Q: The target is a DUF1893 domain-containing protein from Oscillospiraceae.

Target sequence: MTDAQLHELLKDNGYTLAVLKGDQVVFHSQERGLKPLYQLYRQQPELLRDSVIADKVTGKAAAVLAVLGGAKEVYSDLISEHAFQVLESGGVKTRYGGKAPYIINRTKTGMCPMETLVMDAASPEEGAARLIEFFEGLKEKQNGTEKNERH

Starting minibinder: MSLRERIRRFVRLSVGLVMFFLDEDKKGNPIAIVFGVDENGKLHKLVVPRSLAKDLERLLKKRSPKIRIHWFNVPEEFGDFNQ

A: All structures and binding changes here come from a model's assessment of each interface, not from measurement.

Q: What do V to N at position 47 and P to K at position 49 do to the binder?

A: The predicted effect is positive, and this mutant becomes the baseline. On strand 3, N47 grazes target E140 where valine grazed K141, while position 49 stays out of steady contact. Some packing on target K141 and M114 disappears, so the contacts don't explain the gain.

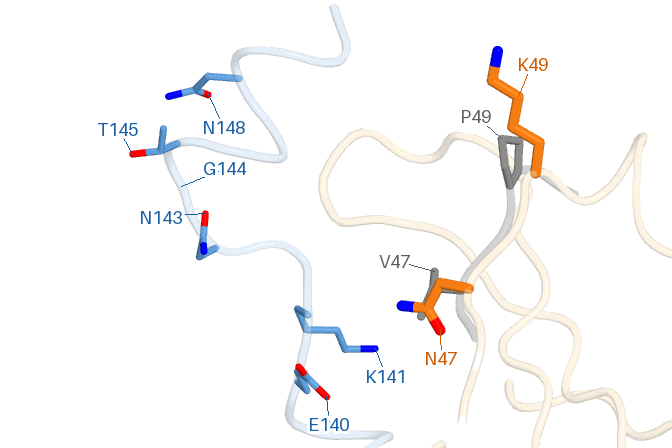
V to N at position 47 and P to K at position 49 beside target E140 and K141, with old side chains gray, new ones orange and target residues blue. Only one of the repeated predictions is pictured each time, with dashes for its possible hydrogen bonds; the description keeps to bonds found in a majority of the models.

Q: What about F to E at position 21 with H to Y at position 70?

A: They are predicted to impair binding severely, leaving no reliable pose. In the baseline, F21 on strand 1 lies against target P113 and F134, and H70 on strand 4 against T116. A charge in that nonpolar patch is probably costly, though the tyrosine may contribute.

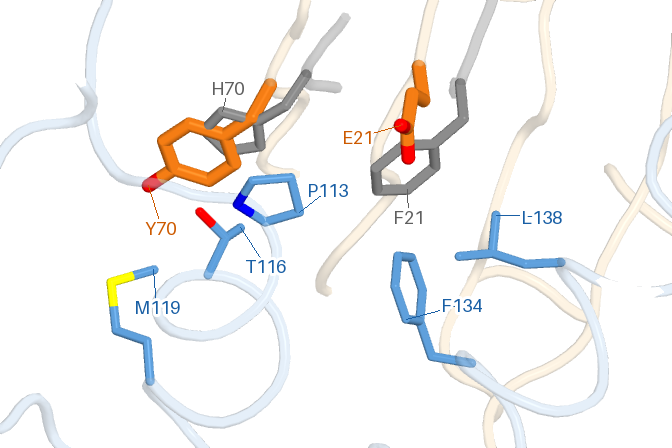
F to E at position 21 and H to Y at position 70, with target P113, T116 and F134.

Q: And M to I at position 19 with N to S at position 82?

A: The predicted effect is strongly negative. M19 on strand 1 touches target P113, T116 and L117; the shorter, branched isoleucine misses P113, and the binder shifts. Loop residue 82 loses only a glancing contact, so methionine's reach may be the greater loss.

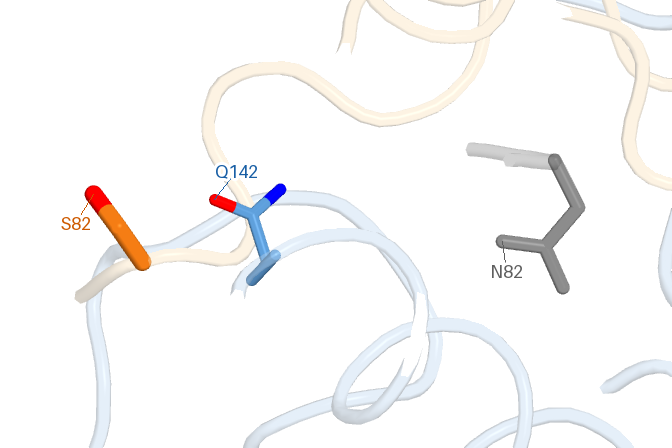
N to S at position 82 with target Q142, the old binder overlaid on the new pose.

Q: How does F to L at position 21 fare with L to G at position 43?

A: The pair is predicted to impair binding greatly. L43 on strand 3 nestles among target L117, R130, E133 and F134, whereas glycine only brushes R130 and E133, presumably leaving a gap. L21 keeps target F134 but loses P113, and the pose moves.

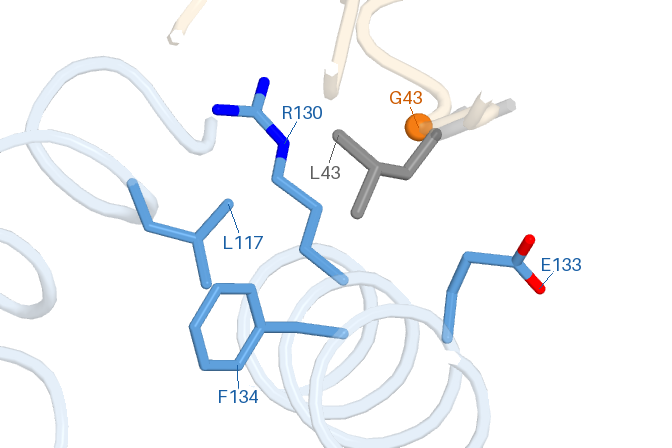
L to G at position 43, with target L117, R130, E133 and F134.

Q: What if F to L at position 21 comes with L to A at position 13?

A: This mutant is predicted to improve binding and becomes the baseline. Position 13 on helix 1 makes no lasting target contact either way. L21 trades target P113 for L138 while keeping F134, and in the shifted pose binder E77 gains hydrogen bonds to target R106 and T107. Since L21 is tolerated here, the previous loss probably stems from G43.

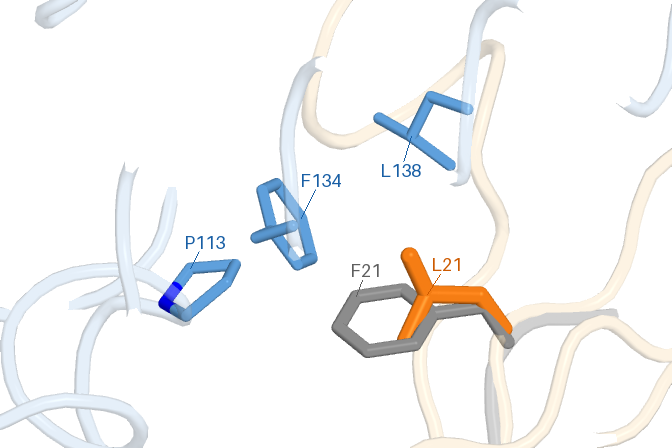
F to L at position 21, with target P113, F134 and L138.

Q: What comes of L to V at position 43 and F to L at position 81?

A: The predicted effect is sharply negative. V43 retains target R130 and E133 but no longer reaches the hydrophobic L117 and F134. As the binder moves, loop residue 81 exchanges target K35, F135 and L138 for F134. Either smaller side chain could be responsible.

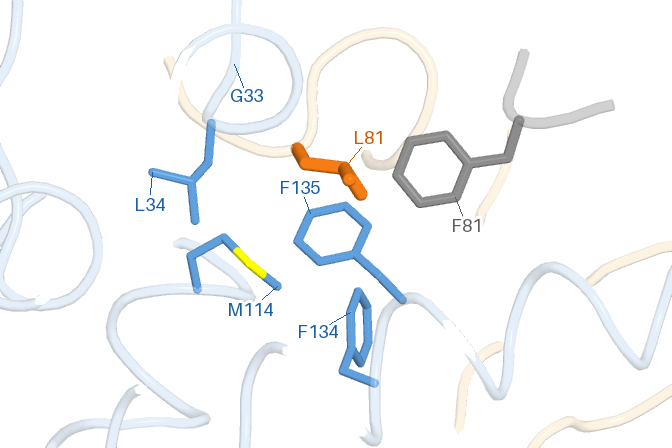
F to L at position 81 with target F134 and F135, the old binder overlaid on the new pose.

Q: And E to R at position 77 with F to W at position 81?

A: These are predicted to impair binding. E77 on helix 3 hydrogen-bonds to the target loop of N105, R106 and T107, while arginine finds no stable partner. In an altered pose, W81 lies against target C112, P113, M114, F134 and L138, which apparently cannot make up for the lost polar contacts.

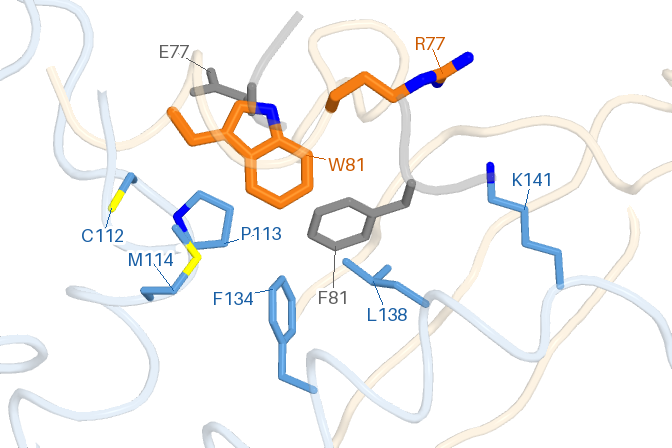
E to R at position 77 and F to W at position 81 with target P113, M114 and F134, the old binder overlaid on the new pose.

Q: What about L to K at position 59 and F to W at position 72?

A: The predicted effect is neutral, so the baseline stays. Position 59 on helix 2 has no steady target contact. On strand 4, W72 keeps phenylalanine's packing against target P113 and T116 and adds a hydrogen bond to the M111 backbone. Binder M19 slips off target T116, perhaps offsetting that.

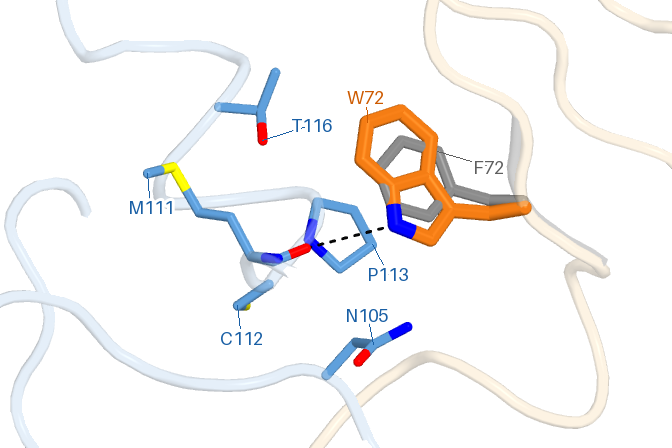
F to W at position 72, with target M111, P113 and T116.

Q: How do L to R at position 17 and K to R at position 45 fare?

A: Predicted binding is essentially unchanged, and neither is kept. R17 on strand 1 forms a salt bridge with target D120, where leucine only skimmed T116 and L117. Binder R68 loses its own bridge to D120, suggesting a mere exchange. R45 on strand 3 repeats lysine's contact with target G137 and salt bridge to E140.

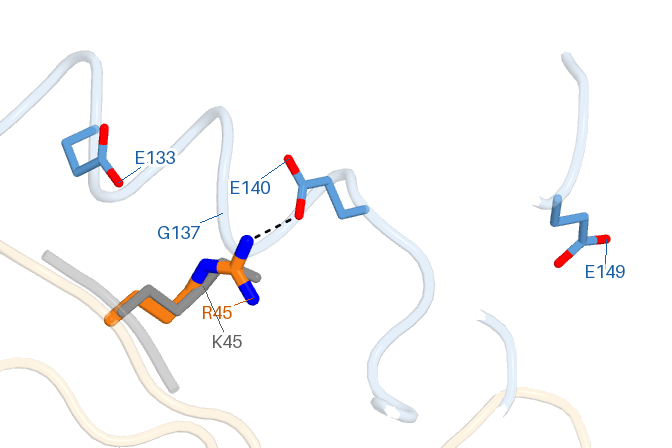
K to R at position 45, with target G137 and E140.

Q: And F to K at position 72 with F to V at position 81?

A: A large negative effect is predicted. K72 hydrogen-bonds to the target's M111 backbone and touches P113 but loses T116, while V81 falls out of contact. The binder shifts, and its E77 loses hydrogen bonds to target R106 and T107. One new polar contact seems a poor replacement for these aromatic rings.

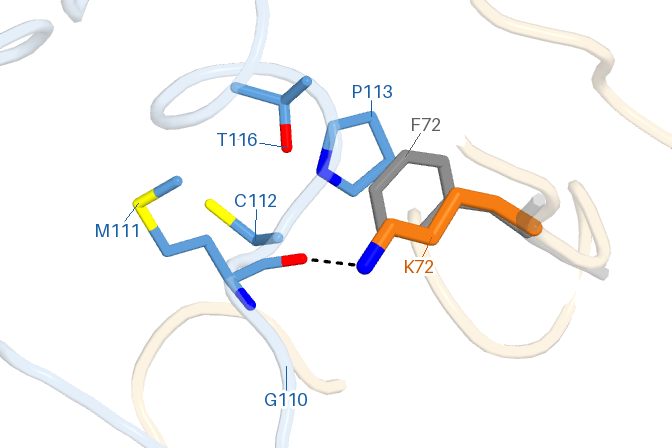
F to K at position 72, with target M111, P113 and T116.

Q: What do K to Y at position 45 and F to M at position 81 do?

A: The predicted effect is negligible, and the baseline stands. Y45 gives up the salt bridge but spreads along target E133, E136, G137 and E140. M81 leaves target K35, F135 and L138 for E31. The changes may cancel, or neither original contact may be essential.

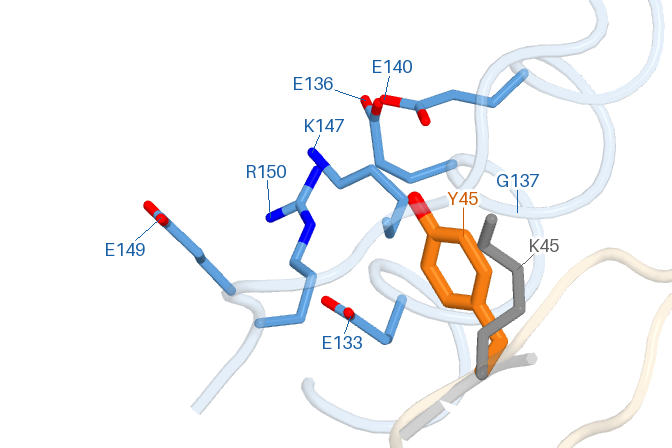
K to Y at position 45, with target E133, E136, G137 and E140.

Q: What about K to R at position 45 with F to Y at position 72?

A: The predicted effect is positive, making this the baseline. R45 preserves lysine's contacts. Y72 rests on target C112 and P113 and hydrogen-bonds to T116 and the M111 backbone. A ring with a hydroxyl suits this partly polar surface and likely explains the gain, although it is not tested alone.

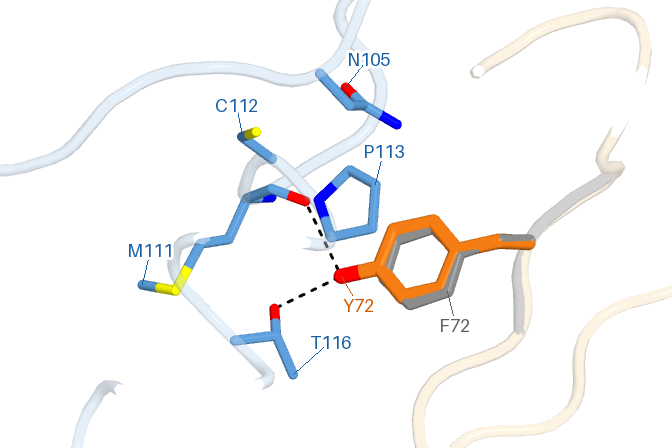
F to Y at position 72, with target M111, C112, P113 and T116.

Q: And M to I at position 19 with Y to I at position 72?

A: They are predicted to impair binding heavily. I19 holds only target L117, losing P113 and T116. I72 still touches P113 but loses C112 and has no hydroxyl for hydrogen bonding. Both edits thin the contact around the same target helix.

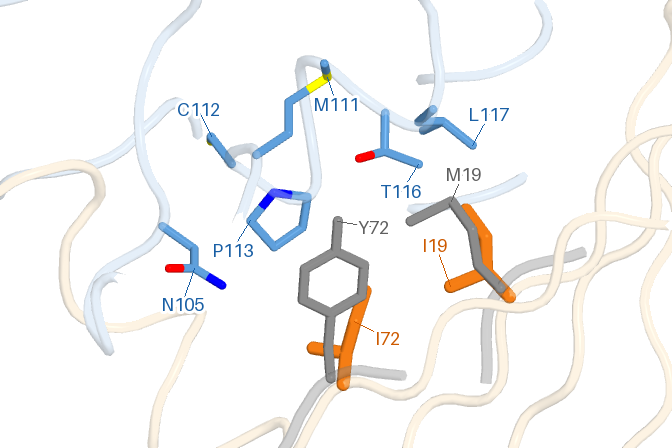
M to I at position 19 and Y to I at position 72, with target P113, T116 and L117.

Q: How do F to Y at position 35 and E to Q at position 76 fare?

A: The predicted effect is negative. Y35 on strand 2 keeps its contact with target F134 and adds a hydrogen bond to that residue's backbone. Q76 on helix 3 touches target T107 as glutamate does. These contacts leave the decline unexplained.

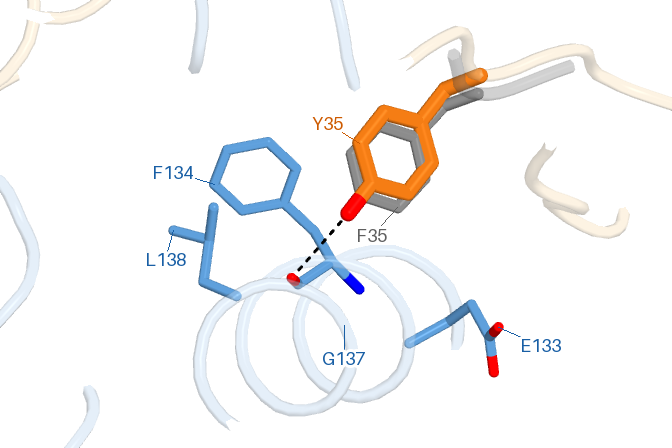
F to Y at position 35, with target F134.

Q: What comes of K to S at position 27 and Y to R at position 72?

A: Binding is predicted to be greatly impaired. Loop residue 27 loses target N143. R72 keeps tyrosine's hydrogen-bond partners and P113 but loses C112, and the salt bridge from binder R68 to target D120 disappears. Hydrogen bonds without the ring may be insufficient.

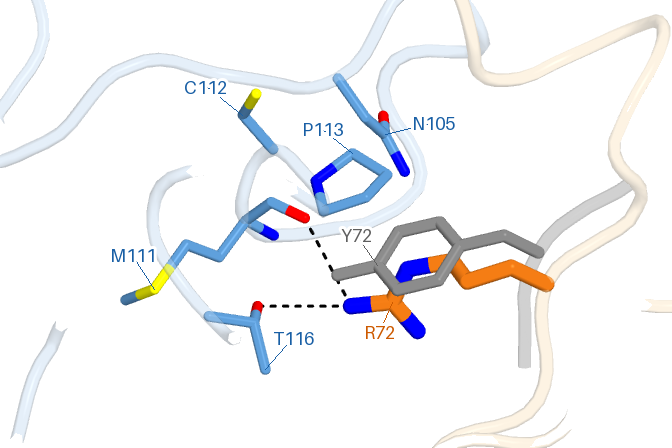
Y to R at position 72, with target M111, C112, P113 and T116.

Q: And G to E at position 41 with L to A at position 43?

A: The predicted effect is strongly negative. On strand 3, E41 replaces glycine's backbone hydrogen bond to target R130 with a salt bridge and bonds to the A122 backbone, but sits near the like-charged E126. A43 loses target L117 and F134, as glycine and valine do, so that gap is again a suspect.

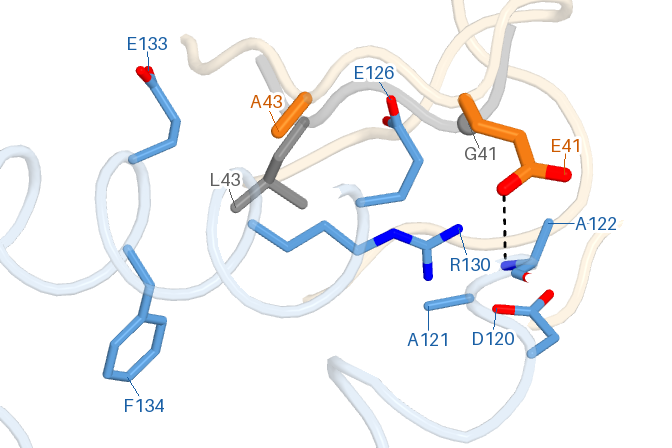
G to E at position 41 and L to A at position 43, with target L117, E126, R130 and F134.

Q: What about F to V at position 35 with V to W at position 37?

A: These strand 2 edits are predicted to impair binding severely. V35 loses target F134. W37 adds target L117 to valine's R130 contact, but the pose moves: binder L43 loses both residues, and binder G41 loses its hydrogen bond. The bulky tryptophan may crowd its neighbors out.

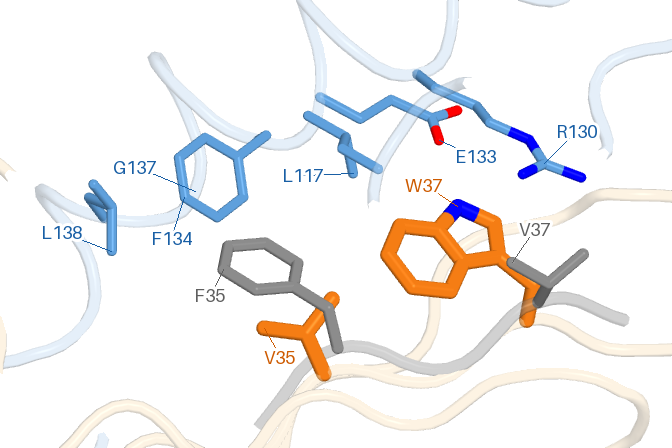
F to V at position 35 and V to W at position 37, with target L117, R130 and F134.

Q: Which design is best overall?

A: The baseline carrying A13, L21, R45, N47, K49 and Y72 has a confidently modelled interface and is predicted to bind far better than the start.

Its sequence is: MSLRERIRRFVRASVGLVMFLLDEDKKGNPIAIVFGVDENGKLHRLNVKRSLAKDLERLLKKRSPKIRIHWYNVPEEFGDFNQ

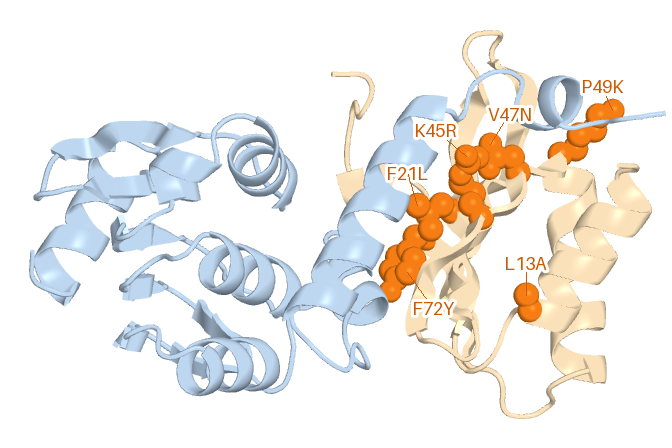
The final complex, with the target pale blue, the binder pale orange and side chains that differ from the start as orange spheres.

Q: What does this target want from a binder?

A: The predictions favor hydrophobic cover over target P113, L117, F134 and L138, supplied by binder M19, L21, F35, L43 and F78. Position 19 seems to need methionine's reach, 43 a full leucine, and 72 an aromatic ring, preferably tyrosine bonding to target M111 and T116. Around that core, they favor binder E77 against the target's N105 to T107 loop, with salt bridges from binder D23, R45 and R68 to target K141, E140 and D120. Position 45 appears more forgiving, as does 81 in one pairing.

With the caution that every edit comes paired, the predictions disfavor shrinking 35 or 43, isoleucine at 19, charge at 21, bulk at 37, arginine at 77 and losing the ring at 72. Extra hydrogen bonds do not appear to compensate for lost core packing.